# Mutating a nanobody against a putative pre-16S rRNA nuclease

The target is a putative pre-16S rRNA nuclease from Candidatus Terrybacteria.

Target sequence: MRILGLDYGERRVGVAFADTGAARVALPLLTLSNDAALLLKLRTLIRDRGIVRVVVGLPLTLRGEEGAMAEAARQFGKRLHDNIALPVDFVDERLTTKVARDAHNRDAGAAAAILETWLARSTQSG

Starting nanobody, numbered sequentially along the chain: EVQLVESGGGLVQAGGFLRLSCELRGSSFSNDPTAWFRQAPGKEREFVAGMANLPFYGEFVKGRFTISRDNAKSTVYLQMSSLKPEDTAIYFCARFDLELDVSGGEEVAYWGRGTQVTVSS

The two are predicted to dock like this:
Amino acid sequence: MRILGLDYGERRVGVAFADTGAARVALPLLTLSNDAALLLKLRTLIRDRGIVRVVVGLPLTLRGEEGAMAEAARQFGKRLHDNIALPVDFVDERLTTKVARDAHNRDAGAAAAILETWLARSTQSG
Amino acid sequence: EVQLVESGGGLVQAGGFLRLSCELRGSSFSNDPTAWFRQAPGKEREFVAGMANLPFYGEFVKGRFTISRDNAKSTVYLQMSSLKPEDTAIYFCARFDLELDVSGGEEVAYWGRGTQVTVSS
Repeated sequence: MRILGLDYGERRVGVAFADTGAARVALPLLTLSNDAALLLKLRTLIRDRGIVRVVVGLPLTLRGEEGAMAEAARQFGKRLHDNIALPVDFVDERLTTKVARDAHNRDAGAAAAILETWLARSTQSG
Repeated sequence: EVQLVESGGGLVQAGGFLRLSCELRGSSFSNDPTAWFRQAPGKEREFVAGMANLPFYGEFVKGRFTISRDNAKSTVYLQMSSLKPEDTAIYFCARFDLELDVSGGEEVAYWGRGTQVTVSS
């Protein structure tokens, strides 16, 4: 199962990848500009890597409330699902145990932490 | 060095036709997505059409524009028909290098200088 993890931000989107058939490890892939071509770029990545599920981070407040960024992430997930017809799951970013430490690729590292959180929950159900 | 060269813009009357060309020079990238954007004065740049394996269109296009690719000429075309004054803009082509094995890398985007399309009523 090939899965894409996204850290959706106002200006940039971090991207991570996992192939659970190879290993249950999320790898940071790249950072994309959040511009008018975002959906085209994501469709290309999804097709080229045979992605079957997308996981998007949900940036809740410490109290678990949805602010403007969480609403933006949810709206983005809906647009993505409507465009690609794949399952889109959300992960509460407060539950991630990894923090991106690479200053050059912080968004891709955050996406990997989001995806690894999702993978950990899926392992317990299987 | 990678360069994108747009051509085919100009002045045309409403209802008219134009074909824009975007020639990719110096590229070693194949199958990377190529797209057309436009920007009218005082407005933000908006997506017109893109080509990866298949075409993808912005909602305002409504079947009036067709994107195609000629790999032998390293050129992407935008065939525009039923042009309206609101289509007046600078049209840019862009190419995105999404090489997928770069751990934590940044996208690389190449932009052309643009070609002016002016539609008079």

All structures and binding effects described here are computed predictions, and none has been measured.

## Candidate 1: F56Q

The thing to know about F56Q is that it is predicted to strengthen the interaction with the target. In the binder's CDR2, F56 lies against target L40, R43 and N83, whereas glutamine keeps only L40. Meanwhile, CDR3 residue L98 reaches target L30, S103 hydrogen-bonds to the backbone of target P28, and G105 loses its bond to target N105. A flexible side chain may let the binder settle better than a rigid ring does. This candidate becomes the running best.

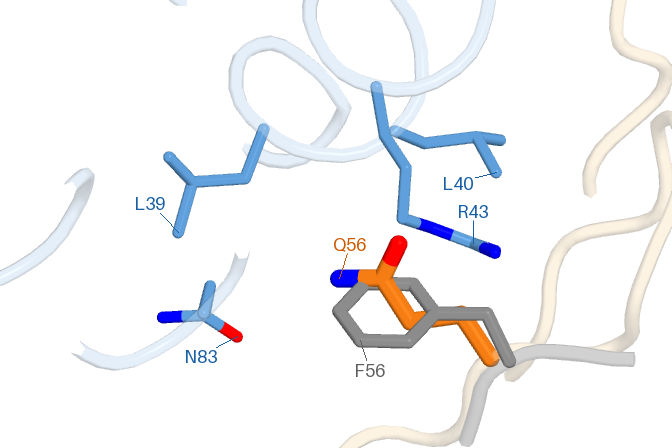
F56Q beside target L39, L40, R43 and N83, with the old side chain in gray, the new one in orange and target residues in blue. Only one of the repeated predictions is pictured each time, with dashes for its possible hydrogen bonds; the text goes by what most predictions agree on, which may be fewer bonds.

## Candidate 2: G104S

Should the binder carry G104S, its predicted affinity will fall sharply. G104 in CDR3 pairs its backbone with that of target strand residue L29 and also hydrogen-bonds to target T31 and N105. With serine, no reliable bound arrangement emerges. The pairing probably needs glycine's small size or its freedom to adopt unusual backbone angles. G104 stays.

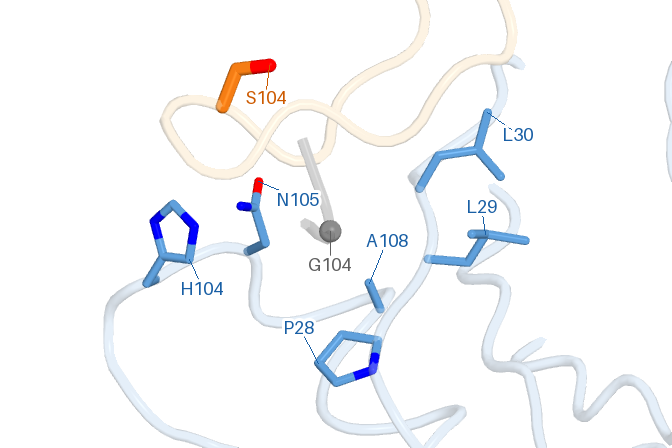
G104S laid onto the earlier design's pose, near target P28, L29, L30, H104 and N105.

## Candidate 3: E106L

Introducing E106L greatly decreases the binder's computed affinity. The CDR3 glutamate forms a salt bridge with target R12, and the leucine variant cannot be placed on the target with confidence. The lost bridge need not be the cause, since a branched, hydrophobic side chain could itself upset how this stretch of loop lies along the target strand. The mutation is dropped.

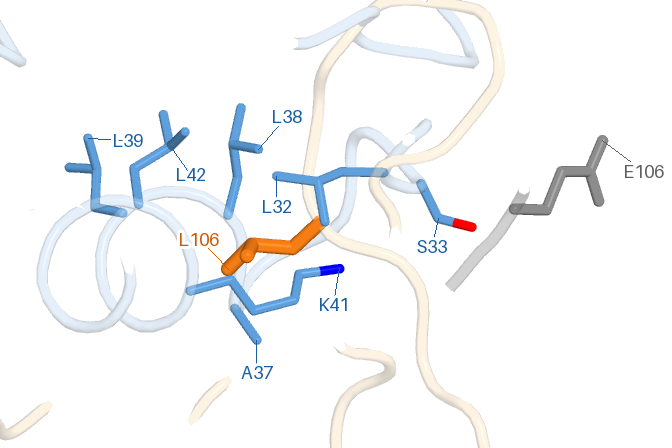
E106L laid onto the earlier design's pose, with target L32, S33, A37, K41 and neighbouring residues.

## Candidate 4: A35L

The binder with A35L is expected to bind far less avidly than the running best. A35, at the end of CDR1, only grazes target L40, and leucine leaves the complex without a dependable pose. The small gap there may have no room for a larger side chain, which could crowd either the target helix or the binder's own residues. Alanine is retained.

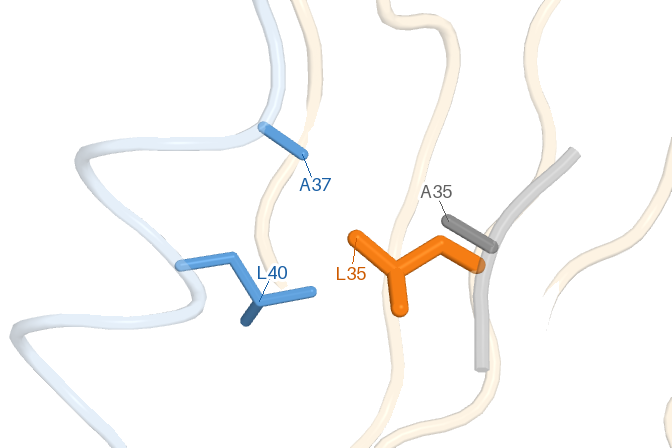
A35L with target A37 and L40.

## Candidate 5: S103N

Computed for S103N: weaker binding to the target. S103 in CDR3 hydrogen-bonds to the backbone of target P28, and its own backbone bonds to target N105. Asparagine merely brushes P28, H104 and N105, and binder Q56 also loses its packing against target L40. The longer amide may fit poorly and nudge the binder out of position. The running best is unchanged.

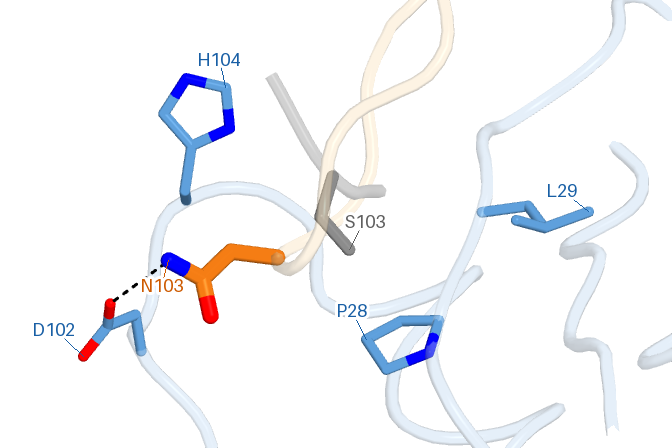
S103N among target P28, L29, D102 and H104.

## Candidate 6: N53R

The thing to know about N53R is that it leaves the predicted interaction about the same. N53 in CDR2 rests against target R47. Arginine keeps that contact but brings a positive charge close to another. Packing may offset the repulsion, or the flexible side chains may tolerate it. The mutation is not carried forward.

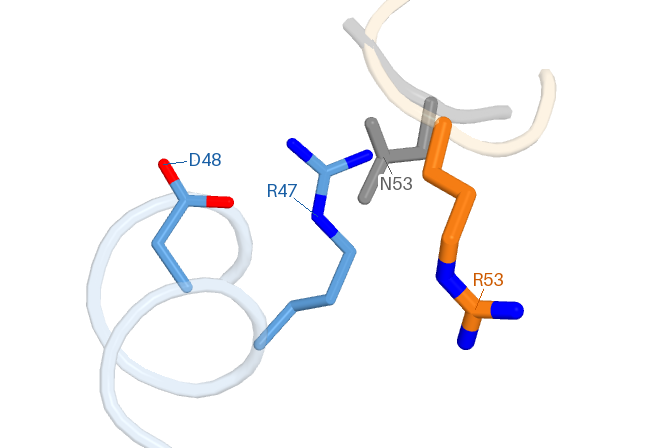
N53R next to target R47 and D48.

## Candidate 7: A52D

Should the binder carry A52D, its affinity is predicted to rise. A52 in CDR2 simply sits against target T44. Aspartate keeps that contact, hydrogen-bonds to T44, forms a salt bridge with target R43 and reaches target R47. The backbone of binder P55 also gains a hydrogen bond to R43. A short acidic side chain appears well suited to this arginine-bearing face of the helix. The running best now carries F56Q and A52D.

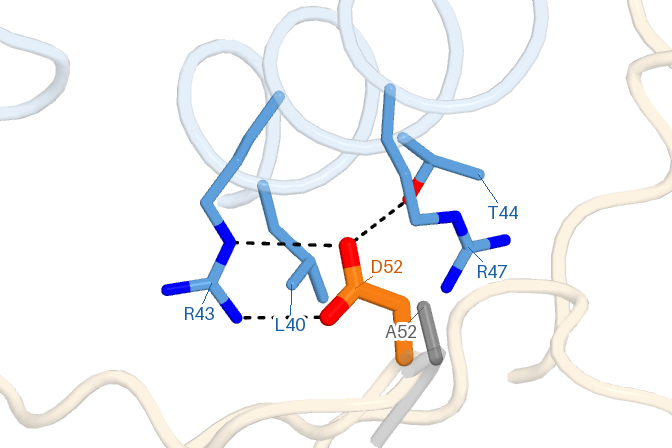
A52D facing target L40, R43, T44 and R47.

## Candidate 8: F96I

Introducing F96I lowers the modelled affinity by a wide margin. F96 in CDR3 covers target A37 and K41, but isoleucine reaches only K41. Further along the loop, S103 loses its hydrogen bond to target P28 and G104 its bond to target T31, while E99 no longer sits near target D48. The broad ring may both fill the space over A37 and brace CDR3, which a shorter, branched side chain seems unable to do. F96 stays.

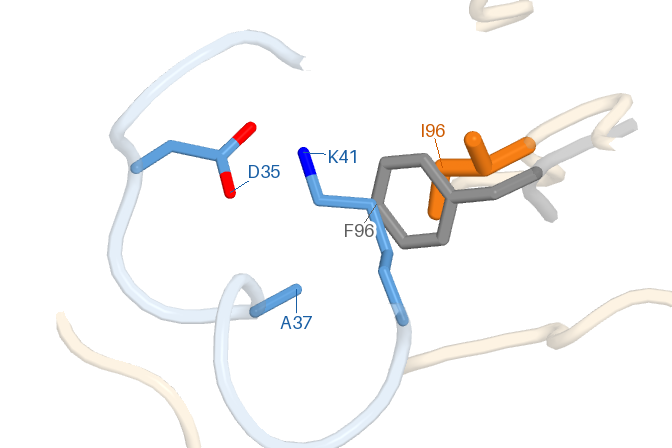
F96I with target D35, A37 and K41.

## Candidate 9: Q56M

The binder with Q56M should, by prediction, bind more avidly than the running best. Q56 at this stage touches target L40 and hydrogen-bonds to its backbone. Methionine gives up that bond but spreads across target L39, L40 and R43, while binder E107 loses its packing against target S33. Methionine is flexible like glutamine and hydrophobic like the original phenylalanine, a combination that plausibly suits the leucines and the arginine's nonpolar stem. M56 joins D52 in the running best.

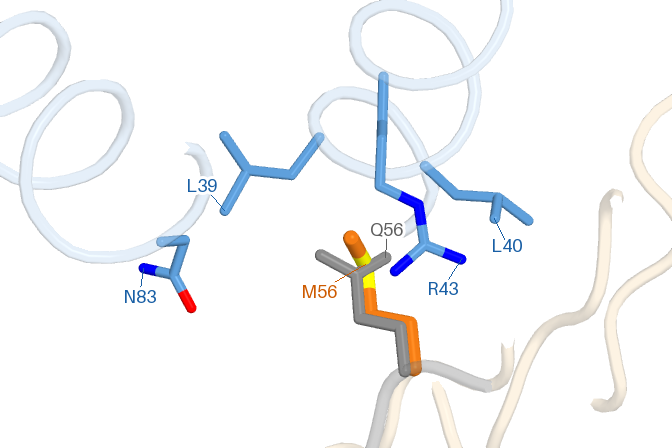
Q56M beside target L39, L40, R43 and N83.

## Candidate 10: D101S

Computed for D101S: essentially unaltered binding. Neither aspartate nor serine at this CDR3 position makes a lasting contact with the target, which probably explains why removing the charge matters so little. Nearby, binder S103 loses its backbone hydrogen bond to target N105 at no evident cost. The running best keeps D101.

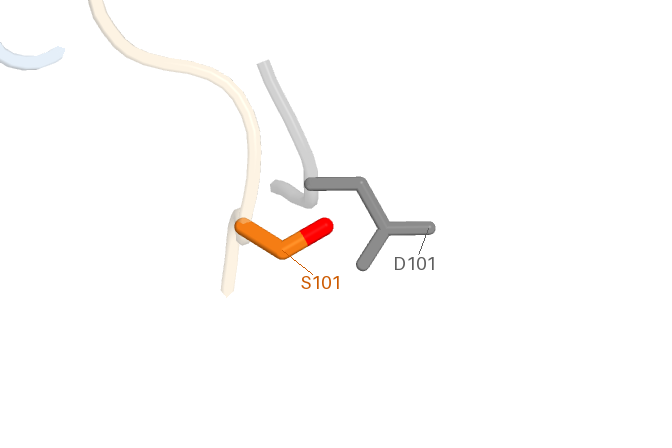
D101S, with no target residue close enough to be drawn.

## Candidate 11: S103G

The thing to know about S103G is that it has little net effect on the modelled interaction. Glycine loses serine's hydrogen bonds to target P28 and N105 and makes no stable contact of its own. Binder L100 leaves target L30 and G104 loses its bond to target T31, while E107 regains its packing on target S33. Serine's bonds therefore look dispensable, suggesting that asparagine's problem is its bulk. S103 is retained.

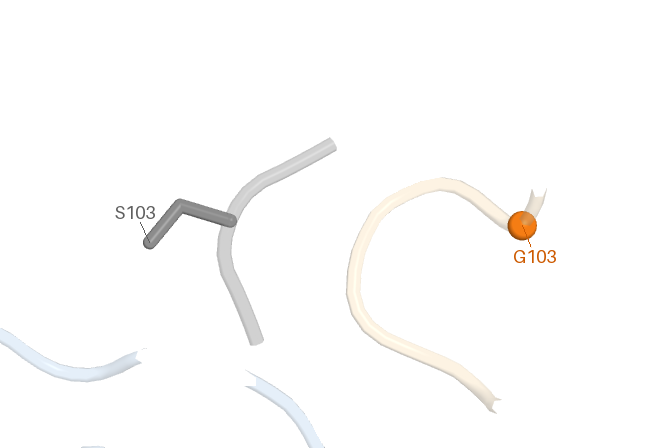
S103G with the old binder laid onto the new pose and no target residue close enough to be drawn.

## Candidate 12: F96Y

Should the binder carry F96Y, its computed affinity will hold roughly steady. Tyrosine preserves the ring's packing against target A37 and K41 and adds a hydrogen bond to target D35. Binder E107 picks up packing on target S33, and S103 loses its backbone bond to target N105. Set beside F96I, this suggests that the aromatic ring is what matters, with the hydroxyl adding little. The mutation is not kept.

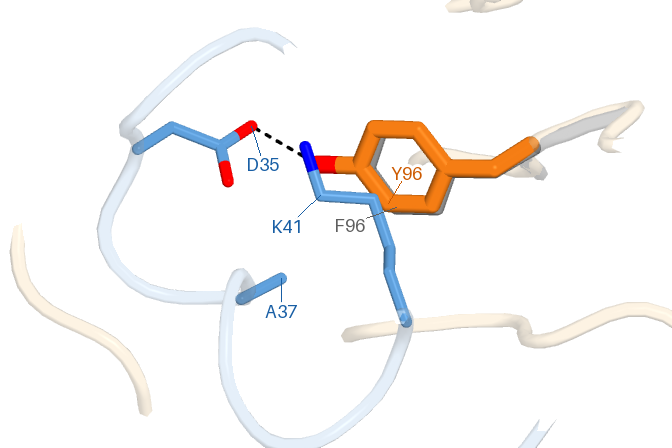
F96Y with target D35, A37 and K41.

## Candidate 13: E106S

Introducing E106S leaves the predicted affinity about where it is. Glutamate's salt bridge with target R12 disappears, and its packing against target T31 dwindles to a light touch. Binder S103 also loses its bond to target N105, and E107 its bond to the backbone of target S33. The salt bridge thus seems optional, so the large drop with E106L more likely reflects leucine's shape or hydrophobicity. E106 remains.

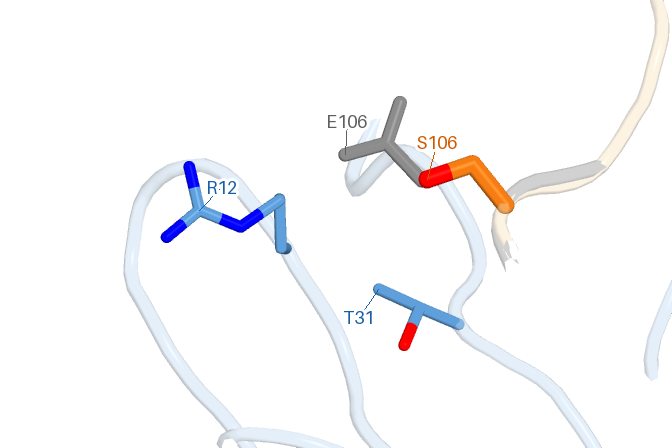
E106S near target R12 and T31.

## Candidate 14: L54Q

The binder with L54Q is expected to bind about as avidly as the running best. This CDR2 position hydrogen-bonds to target R43 through its backbone, and does so with either residue. The side chain appears to contribute little, so making it polar has little effect. L54 stays.

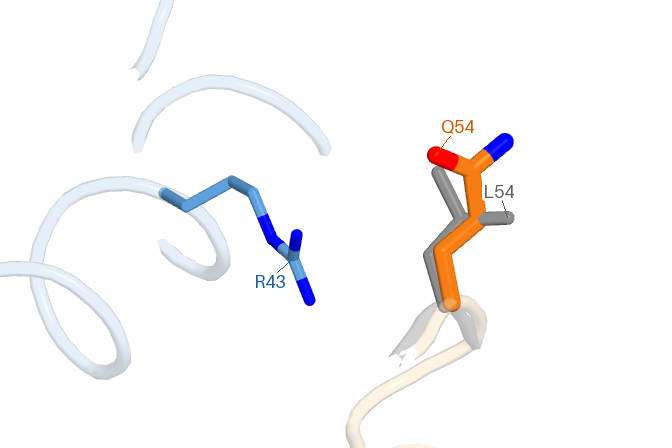
L54Q next to target R43.

## Candidate 15: E99Y

Computed for E99Y: much the same binding to the target. E99 in CDR3 sits near the like charge of target D48. Tyrosine removes that pairing, hydrogen-bonds to D48 and lies against it, but binder L100 loses contact with target L30. The gain and loss may cancel, although the contacts alone cannot establish that. The mutation is not carried forward.

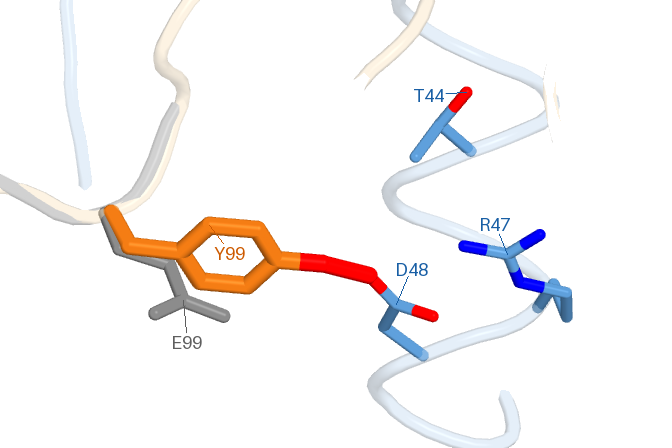
E99Y near target T44, R47 and D48.

## The final design

The best design overall is candidate 9, which carries A52D and F56M, the latter reached by way of glutamine. It is predicted to bind far more strongly than the starting nanobody, and its modelled interface is a confident one.

Final sequence: EVQLVESGGGLVQAGGFLRLSCELRGSSFSNDPTAWFRQAPGKEREFVAGMDNLPMYGEFVKGRFTISRDNAKSTVYLQMSSLKPEDTAIYFCARFDLELDVSGGEEVAYWGRGTQVTVSS

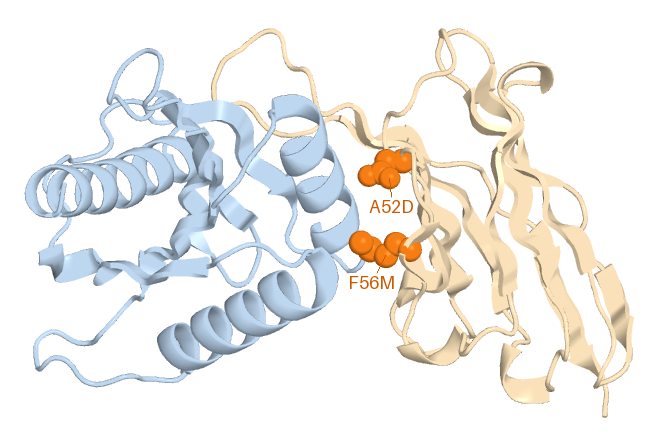
The whole final complex, with the target in pale blue, the binder in pale orange and side chains that differ from the start as orange spheres.

## What this target wants from a binder

On the target helix spanning L39 to D48, the predictions favor a short acidic residue at binder position 52, facing R43 and T44, and a flexible hydrophobic one at 56, over L39 and L40. They favor an aromatic ring at 96, either phenylalanine or tyrosine, over target A37 and K41. Binder P33, F37, F47 and L98 supply further nonpolar packing, though none is varied here.

Along the target strand from L29 to S33, the models favor backbone pairing through binder G104, G105 and E107, with E107 also forming a salt bridge to target K41. Of these only G104 is mutated, and it appears to need glycine. Position 103 does best with a small residue, and 106 accepts glutamate or serine.

The predictions argue against leucine at binder positions 35 or 106, isoleucine at 96, asparagine at 103 and serine at 104. Positions 53, 54, 99 and 101 tolerate the substitutions tried, without a predicted gain. An added hydrogen bond is not enough in itself, and the clearest computed benefits come from matching CDR2 to the helix while preserving CDR3's fit along the strand.